Nanobody designs against a cyanobacterial DUF4160 domain-containing protein

Target sequence: MVKVAAFSVAGLTLSFRSRDHPPPHFHVHKLGWWEIRVFIDATVAENKLSYAYKFPKSLPRNFRGLTSDEERLLLIRVLEYREILLAEWMQKVCPSEDVQ

Starting nanobody: QVQLVESGGGLVQAGGSLRLSCAASGRTDSLIAMGWFRQAQGKEREFVATILTFDGKTYYTNSVKGRFTISRDDATNTVYLQMNSLKPEDTAIYYCAAAEEFYSNAYDLEGNYDYWGQGTQVTVSS

Here is the predicted structure of the unmutated complex.
Amino acid sequence: MVKVAAFSVAGLTLSFRSRDHPPPHFHVHKLGWWEIRVFIDATVAENKLSYAYKFPKSLPRNFRGLTSDEERLLLIRVLEYREILLAEWMQKVCPSEDVQ
Amino acid sequence: QVQLVESGGGLVQAGGSLRLSCAASGRTDSLIAMGWFRQAQGKEREFVATILTFDGKTYYTNSVKGRFTISRDDATNTVYLQMNSLKPEDTAIYYCAAAEEFYSNAYDLEGNYDYWGQGTQVTVSS
């Protein structure tokens, strides 16, 4: 796991996985509560955050996912840093051996 | 290891209402999304609505917005589809579906849903 250098967000951990599959994306963790994958090119193309959730097996009863503020902030950052994020992906991430 | 059981289907006149229920059982704590697809005779199955289990955010196909409401009871792992202002075009088999992953731009693709119910028939007459 390699930290994203392009930007940071207080309370969130942003990283690339050193072995991962296209399309280009980074991971965002909130303090052991949730993880999402944020898809860089799809976010720019849609002008809204494109992401997929990954959760632990059990969710706490009062758990909440991305807030609207977090979603908006991540969107603004991906739009601003798209080229830097793509360069980091190309430099830091090796293709996965998965079927697709 | 997840079972989905639909209920609440039936025959209703156009303009009427029905409420579908989908009860989830088994290893349900891994589910991120629960929703509904429908299949009219001779057509491909299409997305209707989905709700995220952890924050209740909802997504709808355009043709049902303002008429259908999806909701979830956390305590019973049951998802409901309240269908109002029904039209003959809503006639279909309605399938409950559940997913362990959620894609913000692909929630309407049936291939992203891991578990399926047997379906319940909804028939809307003129």

The site centered on a target strand, S50 to Y53, and nearby loops. The nanobody's CDR3 lay along that strand, while CDR1 and CDR2 met an aromatic patch of target Y53, F55 and F63. Numbering is sequential along each chain, not by an antibody scheme, and all edits were to the nanobody. Every structure and outcome here was predicted, and no binding was measured.

Design 1. L52P+F102P had a strongly negative predicted effect, leaving the starting nanobody as the current lead. No reliable pose emerged. L52 in CDR2 had made no steady contact, but F102 in CDR3 had packed against target Y53 and shared a backbone hydrogen bond with it. Proline lacks a backbone NH and restricts loop shape, so either edit could have been responsible.

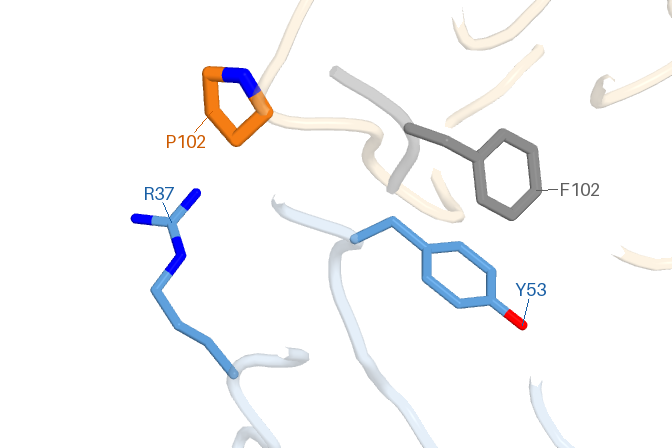
F102P overlaid on the earlier pose, with the old side chain in gray, the new one in orange and target R37 and Y53 in blue. These views use one predicted model apiece and draw its polar contacts as dashes; the description keeps to bonds found in a majority of the models.

Design 2. For S104P in CDR3, the predicted effect was strongly negative, with no dependable placement on the target. S104 had hydrogen-bonded to the backbone of target L49 and Y51, and also paired backbone to backbone with Y51. Proline removed both the hydroxyl and the NH, probably undoing that anchor.

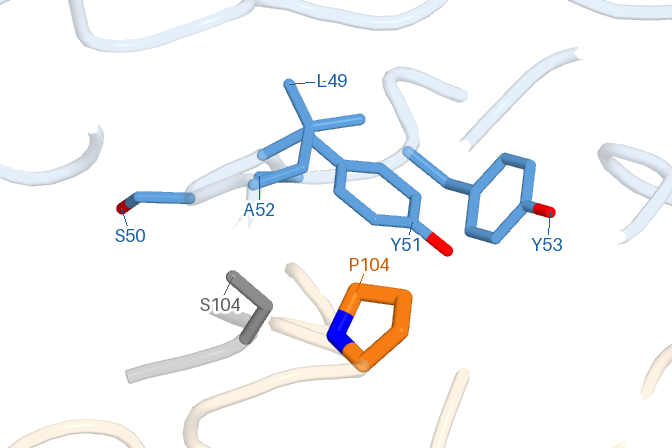
S104P beside target L49 to Y53.

Design 3. I32H in CDR1 had a strongly positive predicted effect and became the current lead. Isoleucine had touched target Y53 and F55, whereas histidine kept only F55. Nanobody F102 gained packing on target Y51, and nanobody D29 left target S58. A flat, compact ring may have suited the aromatic patch better than a branched chain, though these contacts hardly explained so large a gain.

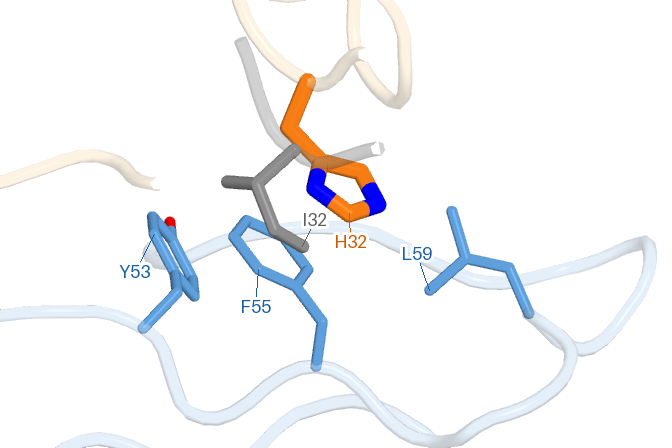
I32H with target Y53, F55 and L59.

Design 4. The predicted effect of F54M+D55S in CDR2 was strongly negative, and the pose became uncertain. F54 had nestled against target Y53, F55, F63 and G65, while D55 only grazed Y53 and G65. Trading a rigid ring for flexible methionine was the likelier cause, but the edits were not separated.

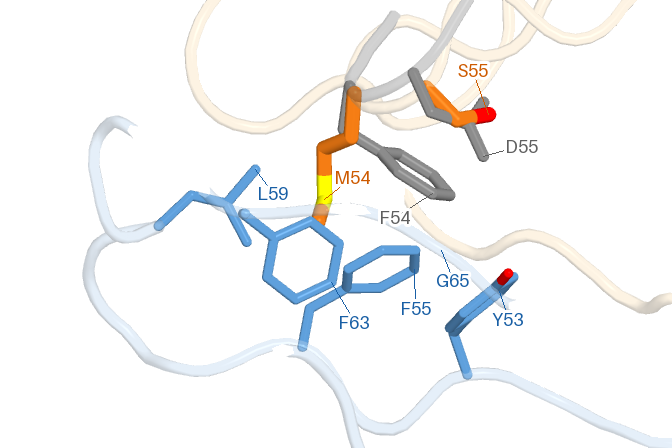
F54M+D55S overlaid on the earlier pose, near target Y53, F55, F63 and G65.

Design 5. With D55G+F102H, the predicted effect was strongly negative and no convincing complex formed. F102 had packed against target Y51 and Y53, which a more polar histidine might do less well. Glycine could also have loosened CDR2.

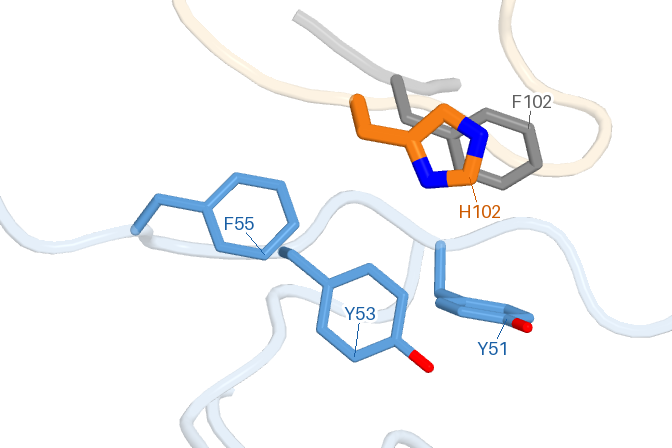
F102H with target Y51, Y53 and F55.

Design 6. D55N+A99G had a positive predicted effect, and both edits entered the current lead. Where aspartate had made only glancing contact, N55 packed against target R64 and hydrogen-bonded to its backbone. Nanobody F54 also reached R64, although F102 lost its backbone bond to target Y53. Position 99 in CDR3 had no steady contact before or after. Asparagine's amide can donate a hydrogen bond that aspartate cannot, a plausible source of the gain, but neither edit was tried alone.

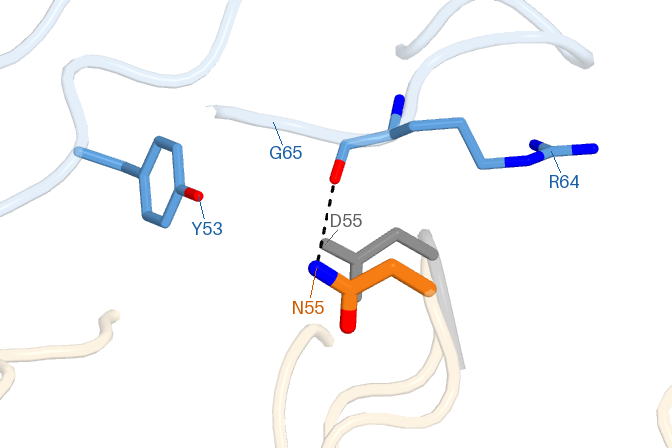
D55N with target Y53, R64 and G65.

Design 7. H32Y gave a negative predicted effect. Tyrosine kept the contact with target F55 and added L59, and nanobody F102 recovered its backbone bond to target Y53. These gains did not explain the decline, though the larger ring may have fitted less comfortably.

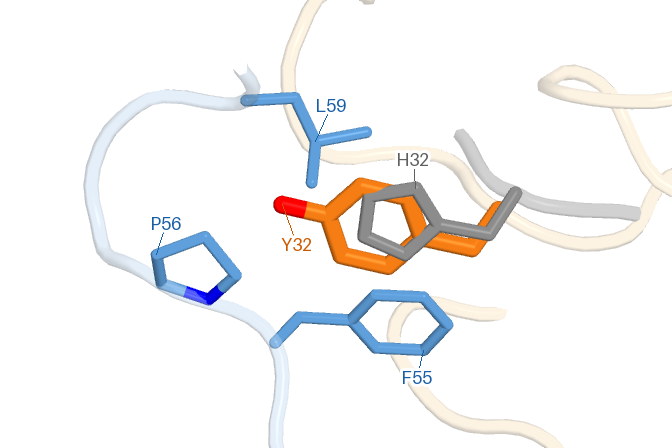
H32Y with target F55, P56 and L59.

Design 8. The predicted effect of F54Y was strongly negative, and the model could not place the nanobody reliably. F54 had sat against target Y53, F55, F63 and R64. Only a hydroxyl was added, suggesting that this largely hydrophobic pocket lacked either room or a hydrogen-bond partner for it.

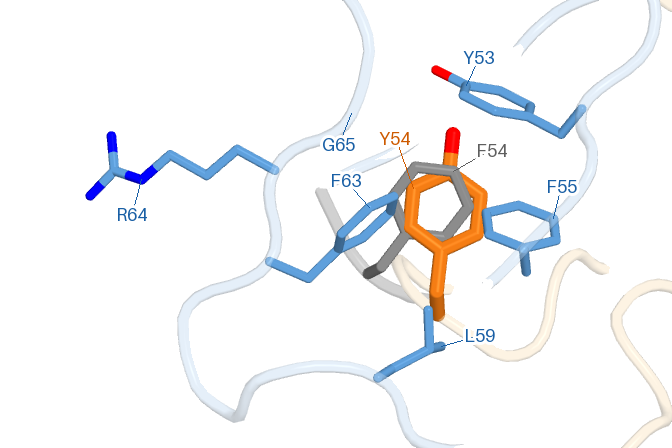
F54Y among target Y53, F55, L59, F63, R64 and G65.

Design 9. For Y103S in CDR3 the predicted effect was positive, and the edit joined H32, N55 and G99 in the current lead. Y103 had originally contacted target R37, F39 and A52, but by now touched only A52, which serine did too. Nanobody F102 regained its backbone bond to target Y53, while nanobody N105 lost its hydrogen bond and packing with target E46. Shedding an underused ring may have let CDR3 settle against the strand.

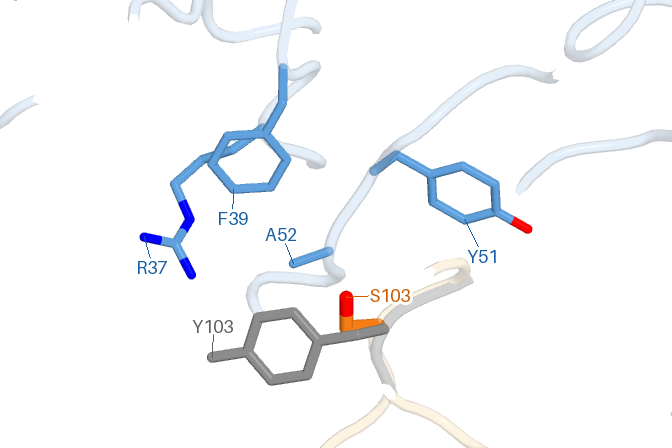
Y103S with target R37, F39, Y51 and A52.

Design 10. S104R produced a strongly negative predicted effect, and the pose shifted. Arginine kept the backbone pairing and packing with target Y51 but lost serine's other hydrogen bonds to the L49 and Y51 backbone. It also brought a positive charge close to target K48. Both the lost bonds and the repulsion probably contributed.

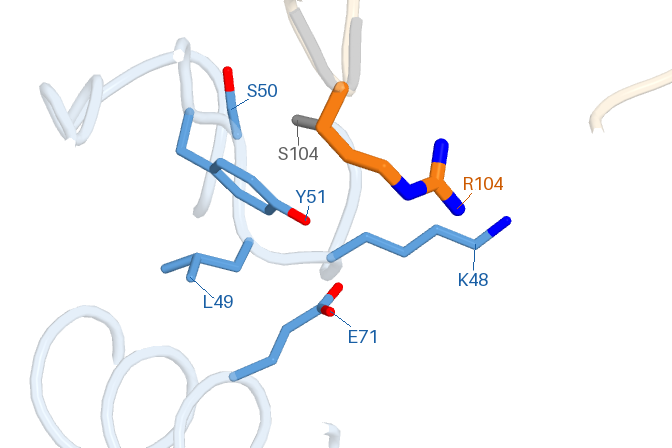
S104R with target K48, L49, S50, Y51 and E71.

Design 11. N55Y+Y59F in CDR2 had a strongly negative predicted effect. Y55 lay against target R64 and G65 without asparagine's hydrogen bond, and position 59 gave up its faint touch on target Y51. Nanobody F54 lost target R64, and F102 lost target F55. The missing hydrogen bond was a reasonable suspect, though Y59F could have shared the blame.

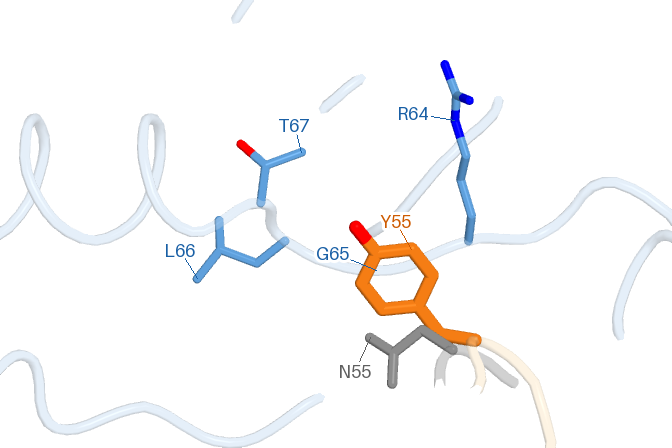
N55Y with target R64, G65, L66 and T67.

Design 12. For F54R+S103Y, the predicted effect was strongly negative, with no trustworthy pose. In the current lead, F54 contacted target Y53, F55, L59, F63 and R64, an unpromising setting for a positive charge. Earlier leads had docked with Y103, so arginine was probably the main problem.

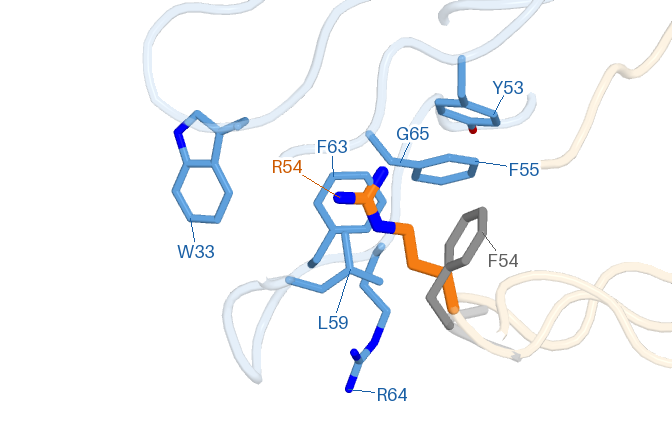
F54R overlaid on the earlier pose, near target Y53, F55, L59, F63 and R64.

Design 13. F54D had a strongly negative predicted effect and left the binding mode unresolved. Aspartate was probably too short and too polar to replace the ring's packing, even with target R64 nearby as a possible charge partner.

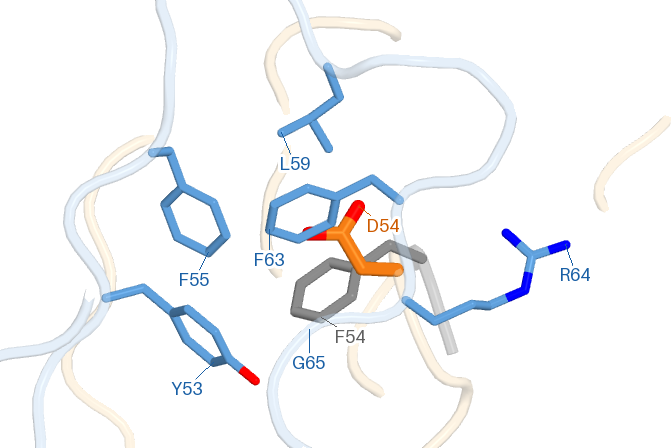
F54D overlaid on the earlier pose, near target Y53, F55, L59, F63 and R64.

Design 14. The predicted effect of F54Y+S103G was strongly negative, again without a settled pose. Glycine removed the side chain that had touched target A52, but F54Y alone had already lost the pose in design 8, so little could be learned about G103.

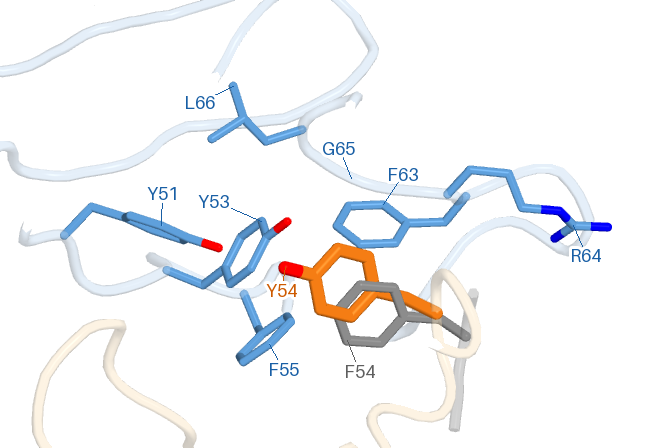
F54Y overlaid on the earlier pose, near target Y53, F55, F63 and R64.

Design 15. With F54L+S104A, the predicted effect was strongly negative and docking became unreliable. Leucine kept hydrophobicity but not the flat ring that had met the target's aromatics. Alanine removed the hydroxyl directed at the target strand's backbone. Either loss might have sufficed.

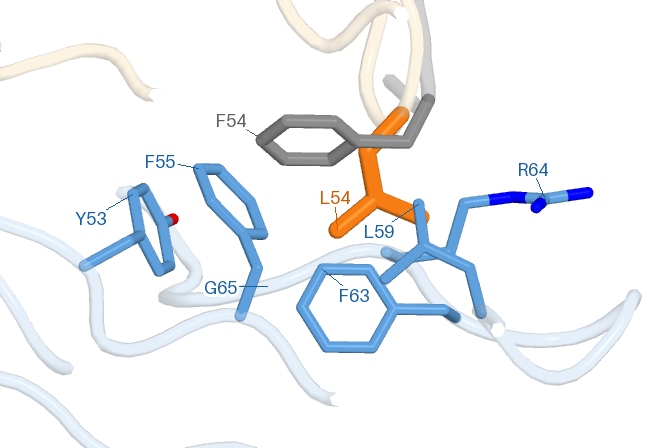
F54L overlaid on the earlier pose, near target Y53, F55, L59 and F63.

Design 16. S103N brought a strongly negative predicted effect. Asparagine touched target A52 as serine had, nanobody N105 gained packing on target S50, and nanobody F54 lost target L59. These small changes left the drop unexplained, and size alone could not account for it, since the larger tyrosine had been tolerated.

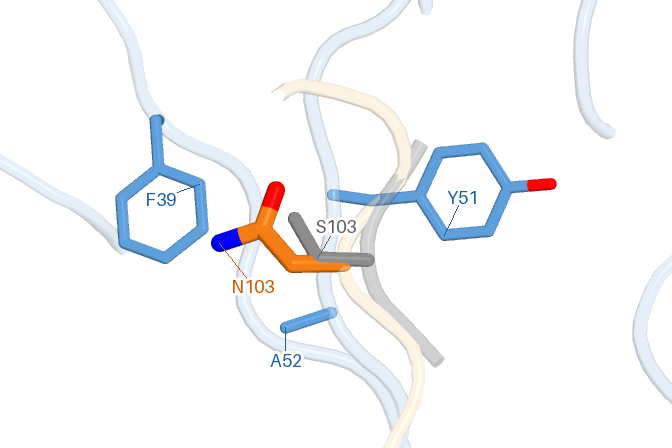
S103N with target F39, Y51 and A52.

Design 17. For N55V, the predicted effect was strongly negative. Valine merely brushed target G65, giving up both the hydrogen bond and the packing with R64. Nanobody F54 also lost R64, and H32 lost target L59. This single edit supported the inference that asparagine helped hold CDR2 against the target loop.

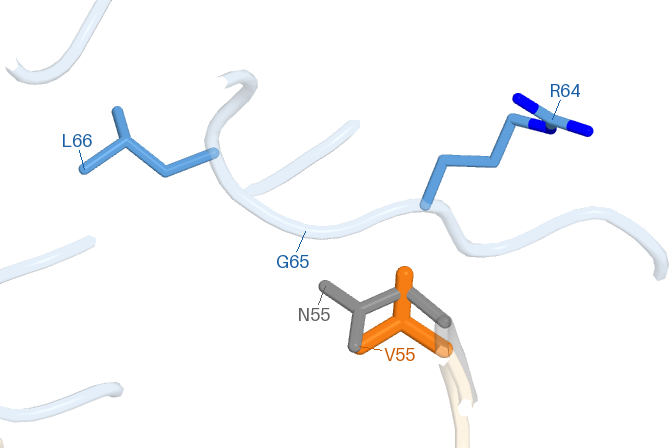
N55V with target R64, G65 and L66.

The best overall was design 9, carrying I32H+D55N+A99G+Y103S. Its predicted effect relative to the start was strongly positive, and its interface was modelled with confidence.

Final nanobody: QVQLVESGGGLVQAGGSLRLSCAASGRTDSLHAMGWFRQAQGKEREFVATILTFNGKTYYTNSVKGRFTISRDDATNTVYLQMNSLKPEDTAIYYCAAGEEFSSNAYDLEGNYDYWGQGTQVTVSS

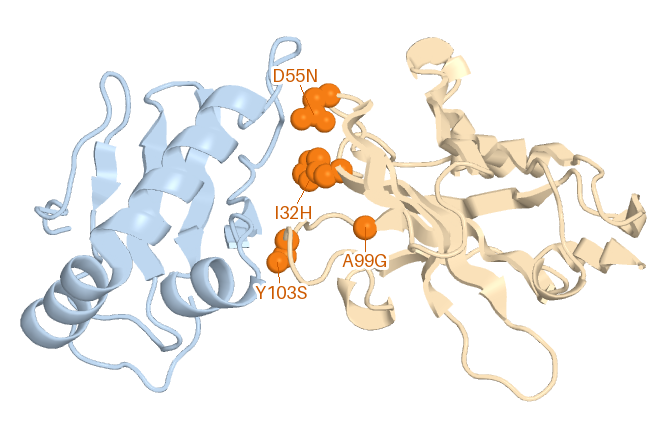
The final complex, with the target in pale blue, the nanobody in pale orange and the side chains that differ from the start as orange spheres.

The predictions favored a binder that filled the target's aromatic pocket and hydrogen-bonded to its exposed backbone. The pocket of target Y53, F55, L59, F63 and R64 called for phenylalanine at nanobody position 54. Every design that replaced it lost the pose, including those with only a tyrosine or aspartate edit. Beside it, histidine was preferred to isoleucine or tyrosine at 32, against target F55 and L59, and asparagine was favored at 55, bonding to the target R64 backbone.

Along the target strand, the models favored serine at 104 for the L49 and Y51 backbone, and serine at 103 over A52. F102 supplied a ring against target Y53 and F55, though it was only ever replaced alongside another edit. Nanobody N105 hydrogen-bonded to target S50, and K57 formed a salt bridge with target E71, but neither position was varied. The predictions argued against proline in the strand-pairing stretch, a long positive side chain near target K48, asparagine at 103, and valine at 55. Added contacts alone were no guide to a better design.